Side-chain swaps in a minibinder against a bacterial ACT domain-containing protein

Target, a bacterial ACT domain-containing protein: MPIHKQLSVFLANRPGLLARVCSVLSESNVNVLALSVHDTVDTAVVRLVLDDPMKGLLLLEREDFHVTEQEVVVLGVDNRPGILARIAQHLGRADINIEYAYCTAGKNQTSGCIVLKTGEPERALECLREFEFG

Starting binder: SRYAENARLKAARELPSDDPNERRWMALYEFYDEENGRDLYVGIVATLKNGKLSVSDPVFLTPDVPNPERVFTREDLLELAREAIAAQ

Here is the predicted structure of the unmutated complex.
Amino acid sequence: MPIHKQLSVFLANRPGLLARVCSVLSESNVNVLALSVHDTVDTAVVRLVLDDPMKGLLLLEREDFHVTEQEVVVLGVDNRPGILARIAQHLGRADINIEYAYCTAGKNQTSGCIVLKTGEPERALECLREFEFG
Amino acid sequence: SRYAENARLKAARELPSDDPNERRWMALYEFYDEENGRDLYVGIVATLKNGKLSVSDPVFLTPDVPNPERVFTREDLLELAREAIAAQ
């Protein structure tokens, strides 16, 4: 499903806390599909796209982590030159703002996943239909 | 069921929804499993849409729960959902 729940986990900026988040999820067989870390002086925000976001949320809340949810658009793409520029151009023509984005690379680096946060995820998805691959 | 009667609400909060006619909550419950001598943790998601309450299947956060589909009835889960919403 291309519109997905992302979790944001707010961590004190101390060694080991990210590893603990990842361990909690892996021990319960929740797979991390995409991850981004935004680090500040005192705090890290870890963004997670999980295969089971409800279970991930419940597990992390049980462990007393502070967690929020956001909707994001998740696109599987061919990772070739120009793909991000074309996505940005399509959204720009539709006057759809991208709040942030992050990417993963596939094992062979020819395919990947783009995660987009926008205030208009259904409009963005409709605008970007041609970029999804089968 | 006796499990639902002994369930204790540990956490609840409202979740975001894109549908203005829909509200959702997560709830985390703890209950004692006398048969195996341990506390079990279970999560649910309650959905209120157009005045109708529904509830997700239970998500057991404690591992190795045998026959998890038989622990709670649908009515048990709805009662837990109503309790969690009322606590908000």
């Amino acid at each position: 499903m291309p519109i997905h729940k992302q979790l944001s986990v707010f961590l004190a900026n101390r060694p080991g806390l990210l590893a603990r988040v990842c361990s909690v999820l892996s021990e319960s067989n929740v797979n991390v599909l995409a991850l981004s870390v935004h680090d500040t002086v005192d705090t890290a925000v870890v963004r997670l796209v999980l295969d089971d976001p409800m279970k991930g949320l419940l597990l992390l809340e049980r462990e007393d982590f502070h967690v929020t949810e956001q909707e994001v658009v998740v696109l599987g793409v061919d990772n070739r030159p120009g793909i991000l520029a074309r996505i940005a151009q399509h959204l720009g023509r539709a006057d759809i703002n991208i709040e942030y984005a992050y990417c993963t690379a596939g094992k062979n680096q020819t395919s990947g996943c783009i995660v987009l946060k926008t205030g208009e995820p259904e409009r963005a998805l409709e605008c970007l239909r041609e970029f999804e691959f089968g | 069921s006796r499990y639902a009667e002994n369930a204790r609400l540990k956490a609840a909060r409202e979740l975001p929804s894109d549908d203005p006619n829909e509200r959702r909550w997560m709830a985390l419950y703890e209950f004692y499993d006398e048969e195996n001598g341990r506390d079990l943790y279970v999560g649910i998601v309650a959905t209120l849409k157009n005045g109708k309450l529904s509830v997700s299947d239970p998500v057991f956060l404690t591992p190795d729960v045998p026959n998890p589909e038989r622990v709670f009835t649908r009515e048990d889960l709805l009662e837990l959902a109503r309790e969690a919403i009322a606590a908000q």

All structures are predicted, and each effect comes from comparing computed interfaces rather than from measurement.

1. Swapping binder Leu15 to Glu and Asp57 to Ile appears detrimental to predicted binding. Both sit in loops: Leu15 grazes target Leu57 and Glu69, while Asp57 has no consistent partner. The variant cannot be placed reliably on the target. A new carboxylate near target Glu69 may be repelled, but neither swap is tested alone. The starting binder remains the current lead.

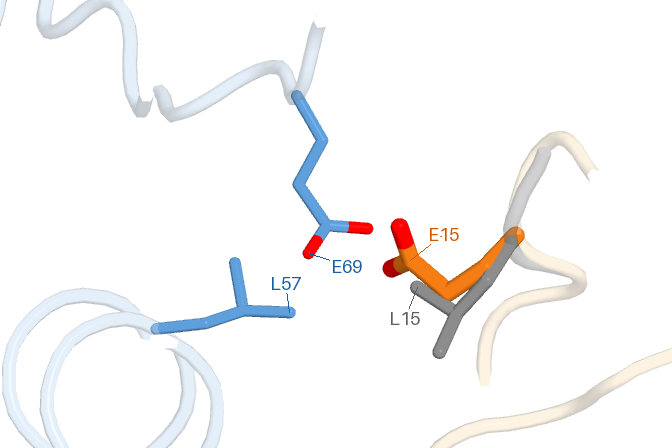
Leu15 to Glu, overlaid on the earlier pose, with the old side chain gray, the new one orange and target Leu57 and Glu69 blue. Here and below, any dashes link polar atoms that lie close in one sampled model; the text follows the consensus of the predictions, so the two can differ.

2. With binder Arg24 to Lys and Gly43 to Glu, predicted binding goes down. Arg24, on strand 2, lies near the like charge of target Lys5, and Gly43, on strand 3, just reaches target Leu58. No dependable binding mode emerges. Lysine keeps the positive charge, so placing glutamate beside a hydrophobic residue seems the likelier cause, although the effects are not separated.

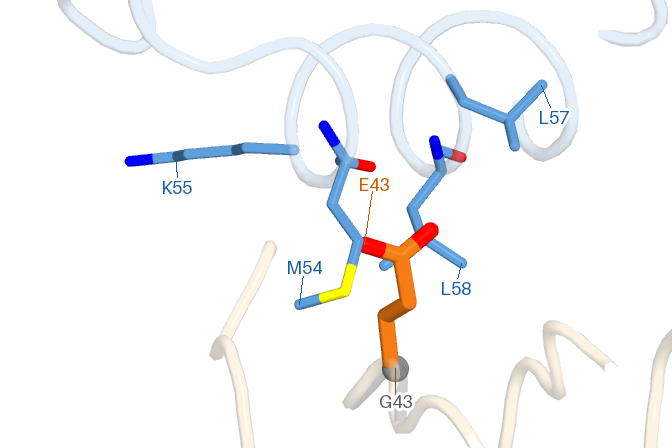
Gly43 to Glu, overlaid on the earlier pose, with target Met54, Lys55, Leu57 and Leu58.

3. With binder Leu61 to Pro, the modelled complex seems more loosely bound. This loop leucine rests against Leu58, Leu59 and Arg62 of the target helix, and its backbone hydrogen-bonds to that arginine. The variant's placement is uncertain. Proline has less reach and restricts the backbone, either of which could spoil the fit.

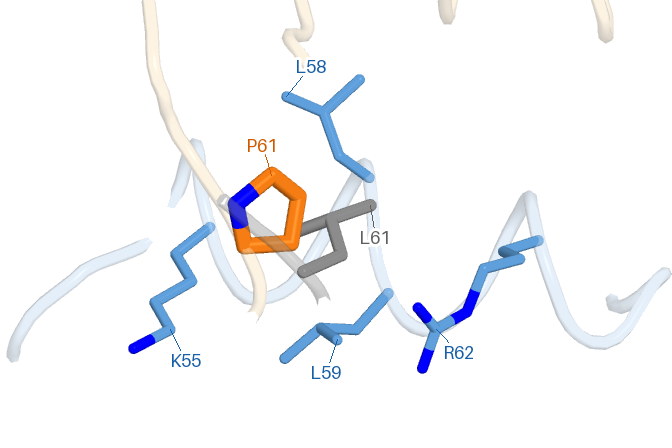
Leu61 to Pro, with target Lys55, Leu58, Leu59 and Arg62.

4. If we swap binder Tyr41 to Trp, we see tighter predicted binding. Both rings lie against target Arg62 from strand 3. The partner is unchanged, so the gain may come from the broader face that an indole offers to the arginine side chain. This variant becomes the current lead.

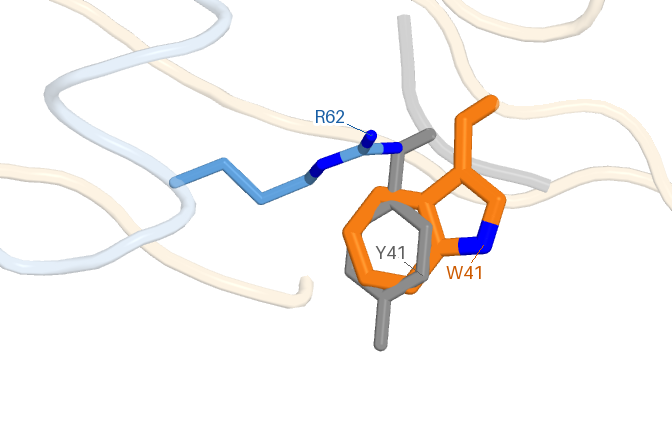
Tyr41 to Trp, with target Arg62.

5. Once Leu28 to Val and Val45 to Leu are made, the binder is expected to grip the target more loosely than the current lead does. On strand 2, Leu28 contacts target Leu58 and Arg62, whereas valine only brushes Arg62. On strand 3, Leu45 keeps target Met54 and adds Leu57 and Leu58. Lost packing at position 28 may outweigh these additions, or Leu45 may crowd the helix.

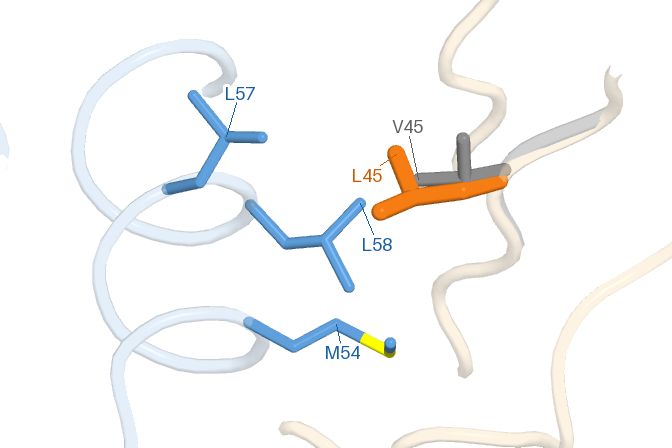
Val45 to Leu, with target Met54, Leu57 and Leu58.

6. Binder Arg13 to Pro is predicted to give a much worse binder. Arg13, on strand 1, lies along target Glu61 and forms a salt bridge with it. The proline variant has no well-defined position on the target. Proline removes the charge and tends to distort strands, and both could contribute.

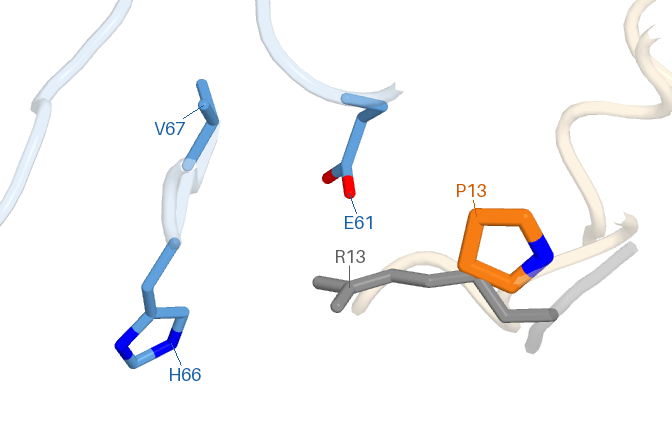
Arg13 to Pro, overlaid on the earlier pose, with target Glu61, His66 and Val67.

7. Binder Arg13 to Lys appears inconsequential for predicted binding. Lysine preserves both the packing and the salt bridge with target Glu61, suggesting that a long, positive side chain suffices here without arginine's guanidinium group. The current lead keeps Arg13.

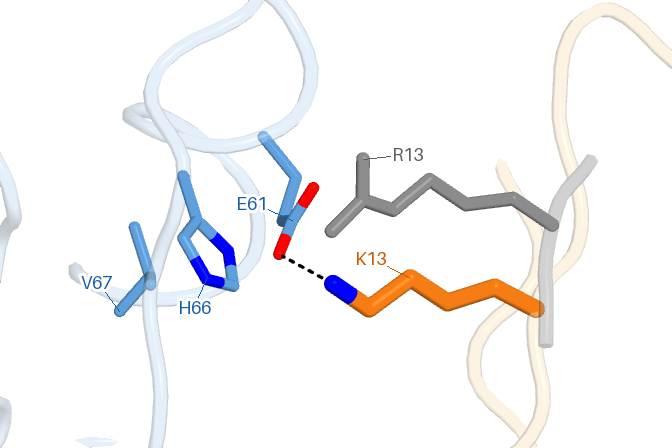
Arg13 to Lys, with target Glu61, His66 and Val67.

8. With binder Leu28 to Tyr, computed binding goes down. Tyrosine still contacts target Leu58 and Arg62 and adds hydrogen bonds to their backbone, so the contacts alone do not explain the loss. A rigid ring with a polar tip may fit this site less comfortably than leucine.

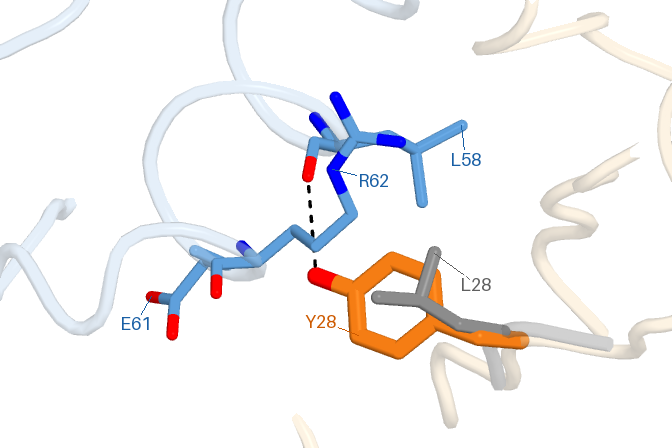
Leu28 to Tyr, with target Leu58, Glu61 and Arg62.

9. With binder Arg13 to Glu and Leu15 to Tyr, the modelled complex seems far more loosely bound. In the current lead, Arg13 pairs with target Glu61 and Leu15 leans on target Leu57. The variant finds no reliable placement. Charge reversal plausibly turns attraction to Glu61 into repulsion, though the bulkier Tyr15 may share responsibility.

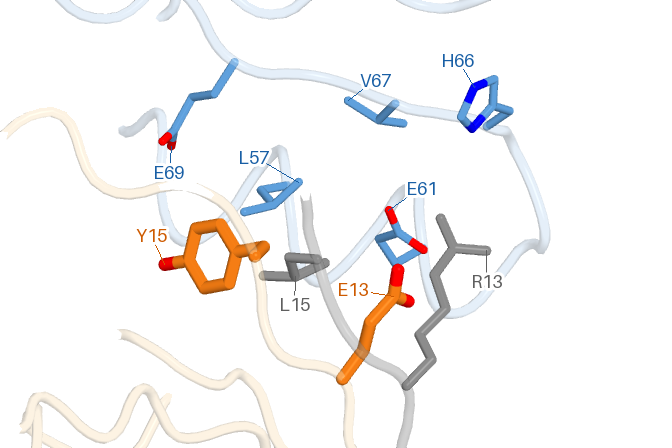
Arg13 to Glu and Leu15 to Tyr, with target Leu57, Glu61, His66, Val67 and Glu69.

10. If we introduce binder Val45 to Phe and Leu61 to Tyr, we see much looser predicted binding. Val45 meets target Met54, and Leu61 covers target Leu58, Leu59 and Arg62. After the swaps, the arrangement of the complex is uncertain. The rings may be too large to let the binder settle against the helix, but their individual effects are unknown.

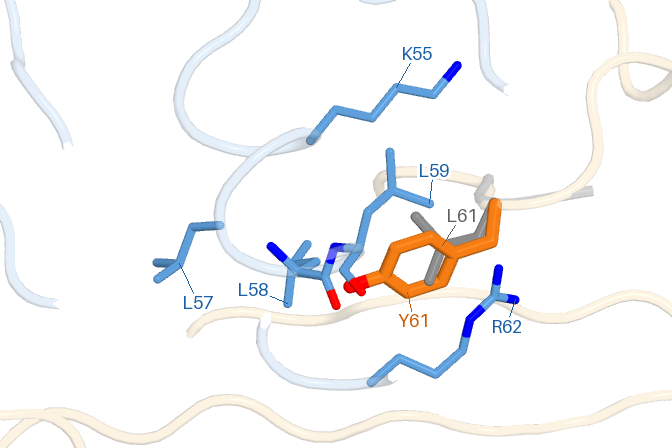
Leu61 to Tyr, overlaid on the earlier pose, with target Lys55, Leu57, Leu58, Leu59 and Arg62.

11. Once Arg13 to Lys and Val71 to Tyr are made, the binder is expected to grip the target more tightly than the current lead does. Lys13 retains the packing and salt bridge with target Glu61, while loop position 71 makes no lasting target contact before or after. Lys13 alone is neutral in trial 7, which points to Tyr71, alone or in combination, but the contacts offer no explanation. Both swaps enter the current lead.

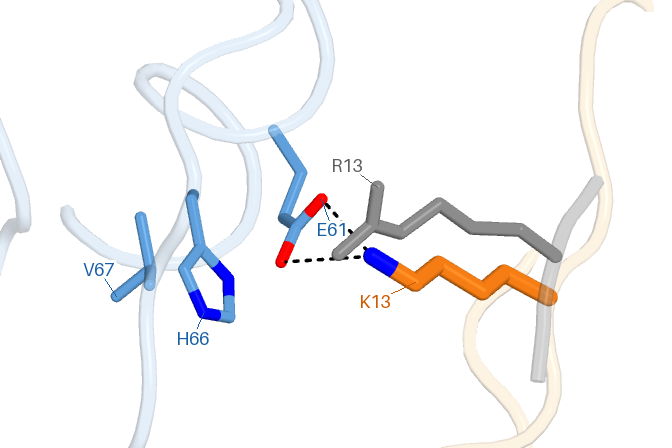
Arg13 to Lys, with target Glu61, His66 and Val67.

12. Binder Met26 to Phe is predicted to give a much worse binder. Met26 extends from strand 2 onto target Leu58 and Glu61, whereas the variant cannot be positioned with confidence. Phenylalanine is also hydrophobic, so that property alone seems insufficient here, and the cause of the loss remains unclear.

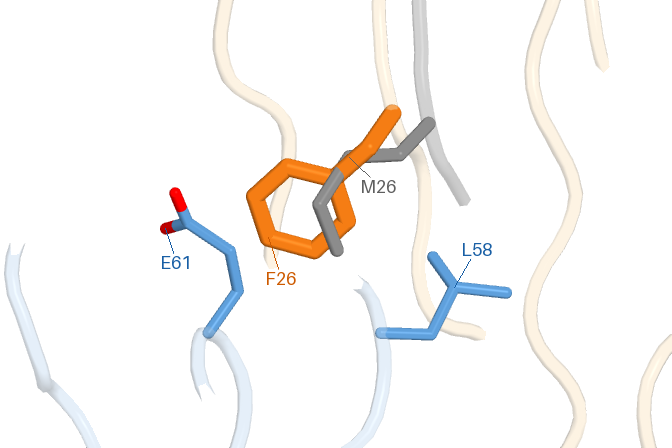
Met26 to Phe, with target Leu58 and Glu61.

13. Swapping binder Leu28 to Asp and Leu61 to Thr appears highly detrimental to predicted binding. Asp28 only skims target Leu58 and Arg62, against which leucine sat closely. Thr61 keeps target Leu59 and hydrogen-bonds to Arg62, but gives up packing against Leu58 and Arg62. Together, the shorter, polar side chains probably leave the helix's hydrophobic face poorly covered.

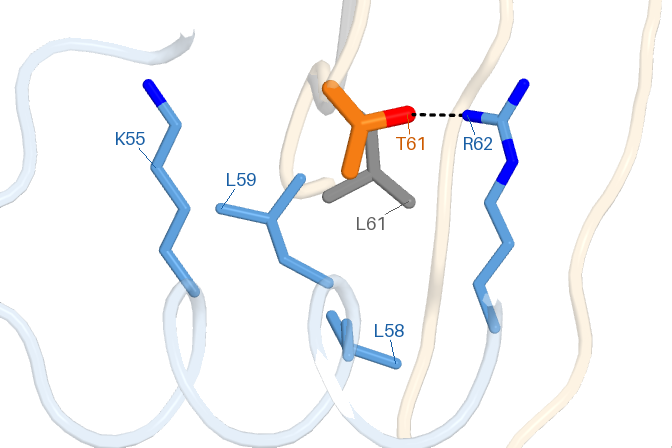
Leu61 to Thr, with target Lys55, Leu58, Leu59 and Arg62.

14. With binder Val59 to Leu, predicted binding drops sharply. This loop valine nestles against target Met54, Lys55 and Leu58, and leucine keeps Met54 and Leu58 but loses Lys55. So large an effect from so conservative a swap suggests that valine's compact, beta-branched shape matters.

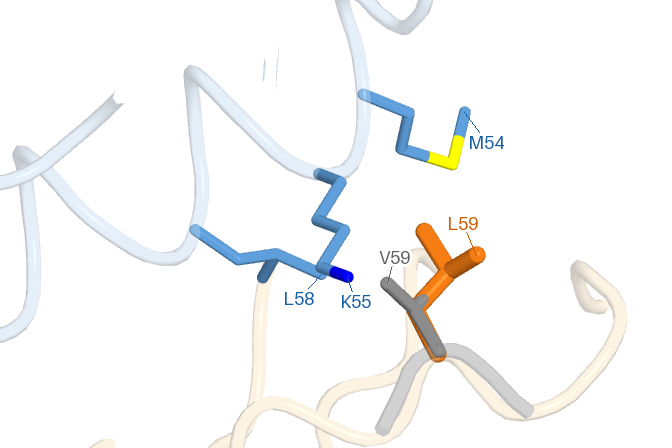
Val59 to Leu, with target Met54, Lys55 and Leu58.

15. With binder Ile44 to His and Leu61 to Gly, the modelled complex seems far more loosely bound. Ile44, on strand 3, has only marginal contact with target Leu58, while Leu61 engages target Leu58, Leu59 and Arg62. No trustworthy binding mode remains. Removing the leucine side chain is a plausible cause, although His44 could also disturb the binder's fold.

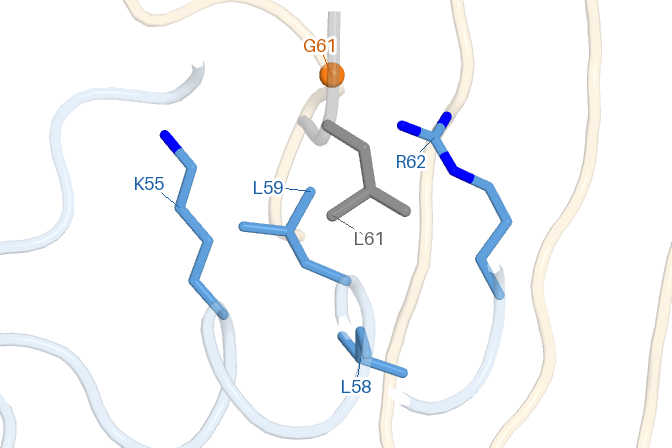
Leu61 to Gly, overlaid on the earlier pose, with target Lys55, Leu58, Leu59 and Arg62.

16. If we swap binder Ala11 to Lys, we see much tighter predicted binding. Alanine, on strand 1, makes no consistent target contact. Lysine forms salt bridges with target Glu61 and Asp64 and hydrogen-bonds to the Glu61 backbone. Its length and charge apparently extend the interface across an acidic patch that alanine cannot reach. This variant becomes the current lead.

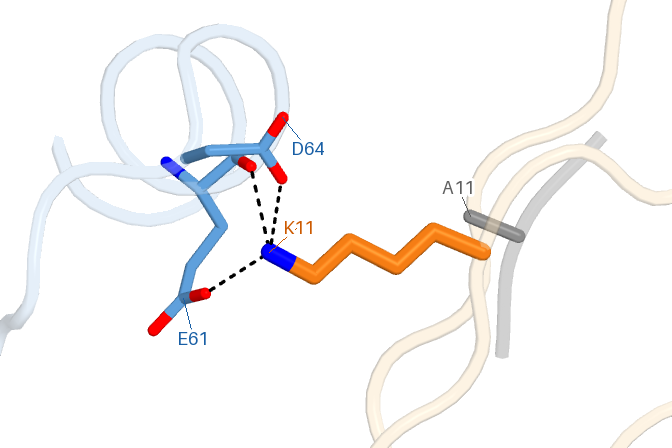
Ala11 to Lys, with target Glu61 and Asp64.

17. Once Met26 to Tyr is made, the binder is expected to grip the target about as tightly as the current lead does. Tyrosine keeps contact with target Leu58 and Glu61 and adds a hydrogen bond to Glu61, while binder Lys13 loses its packing against that glutamate. These changes may cancel. The hydroxyl could explain why tyrosine fares better than phenylalanine in trial 12, but binder Lys11 is now present too. The current lead keeps Met26.

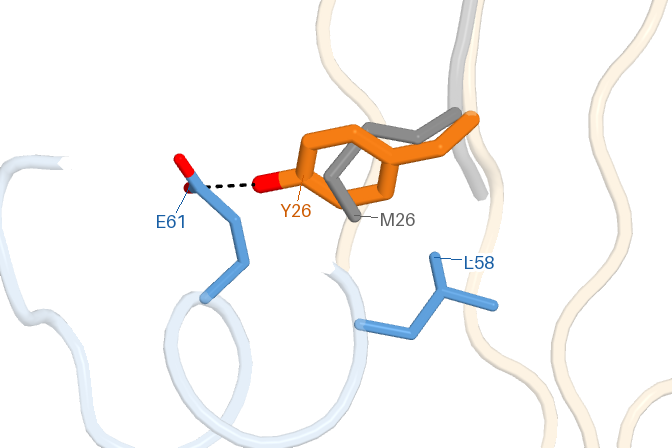
Met26 to Tyr, with target Leu58 and Glu61.

18. Binder Leu28 to Arg is predicted to give a much worse binder. Arginine still lies against target Arg62 but loses Leu58. Elsewhere, binder Lys11 loses its hydrogen bond to the target Glu61 backbone, and binder Leu61 no longer rests on target Arg62. A positive charge beside that arginine, in place of hydrophobic packing, probably unsettles the surrounding interface.

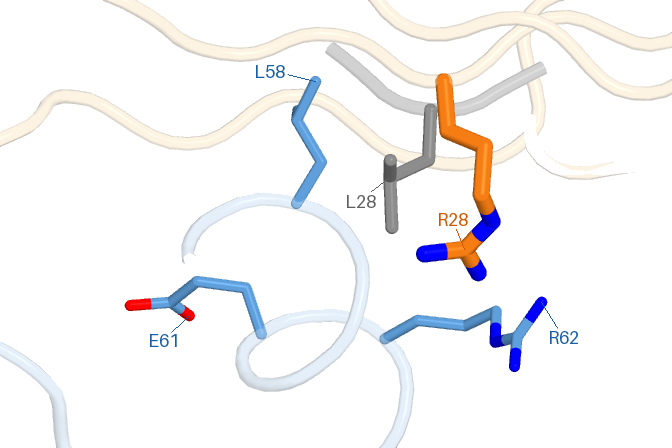
Leu28 to Arg, with target Leu58, Glu61 and Arg62.

The best design overall is that of trial 16, carrying Ala11 to Lys, Arg13 to Lys, Tyr41 to Trp and Val71 to Tyr. Its interface is confidently modelled, and it is predicted to bind far better than the starting binder.

Final binder: SRYAENARLKKAKELPSDDPNERRWMALYEFYDEENGRDLWVGIVATLKNGKLSVSDPVFLTPDVPNPERYFTREDLLELAREAIAAQ

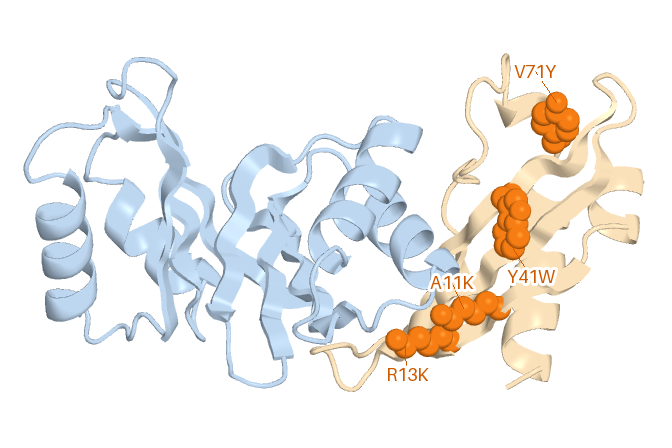
The whole final complex, with the target pale blue, the binder pale orange and side chains that differ from the start as orange spheres.

The predictions favor a binder that covers the target's helical face, from Met54 to Arg62, with closely fitting hydrophobic side chains. Binder Leu28 and Leu61 share target Leu58 and Arg62, and compact binder Val59 meets target Met54, Lys55 and Leu58. Every variant that replaces one of these binder residues fares worse. Binder position 41 favors tryptophan over tyrosine against target Arg62, and position 26 accepts methionine or, at least alongside Lys11, tyrosine. Binder Val45 and Leu15 cover target Met54 and Leu57, respectively, though neither is tested alone.

Beside this face, the predictions favor long, positive side chains on binder strand 1: lysine at position 11 for target Glu61 and Asp64, and lysine or arginine at position 13 for target Glu61. Binder Tyr71 accompanies a gain without an evident interface role.

The single swaps argue against proline at binder positions 13 and 61, phenylalanine at 26, tyrosine or arginine at 28, and leucine at 59. Less directly, the paired swaps argue against acidic residues near target Glu61, Glu69 or Leu58, and against shrinking or enlarging the aliphatic side chains that face the helix. Added contacts do not by themselves ensure better predicted binding.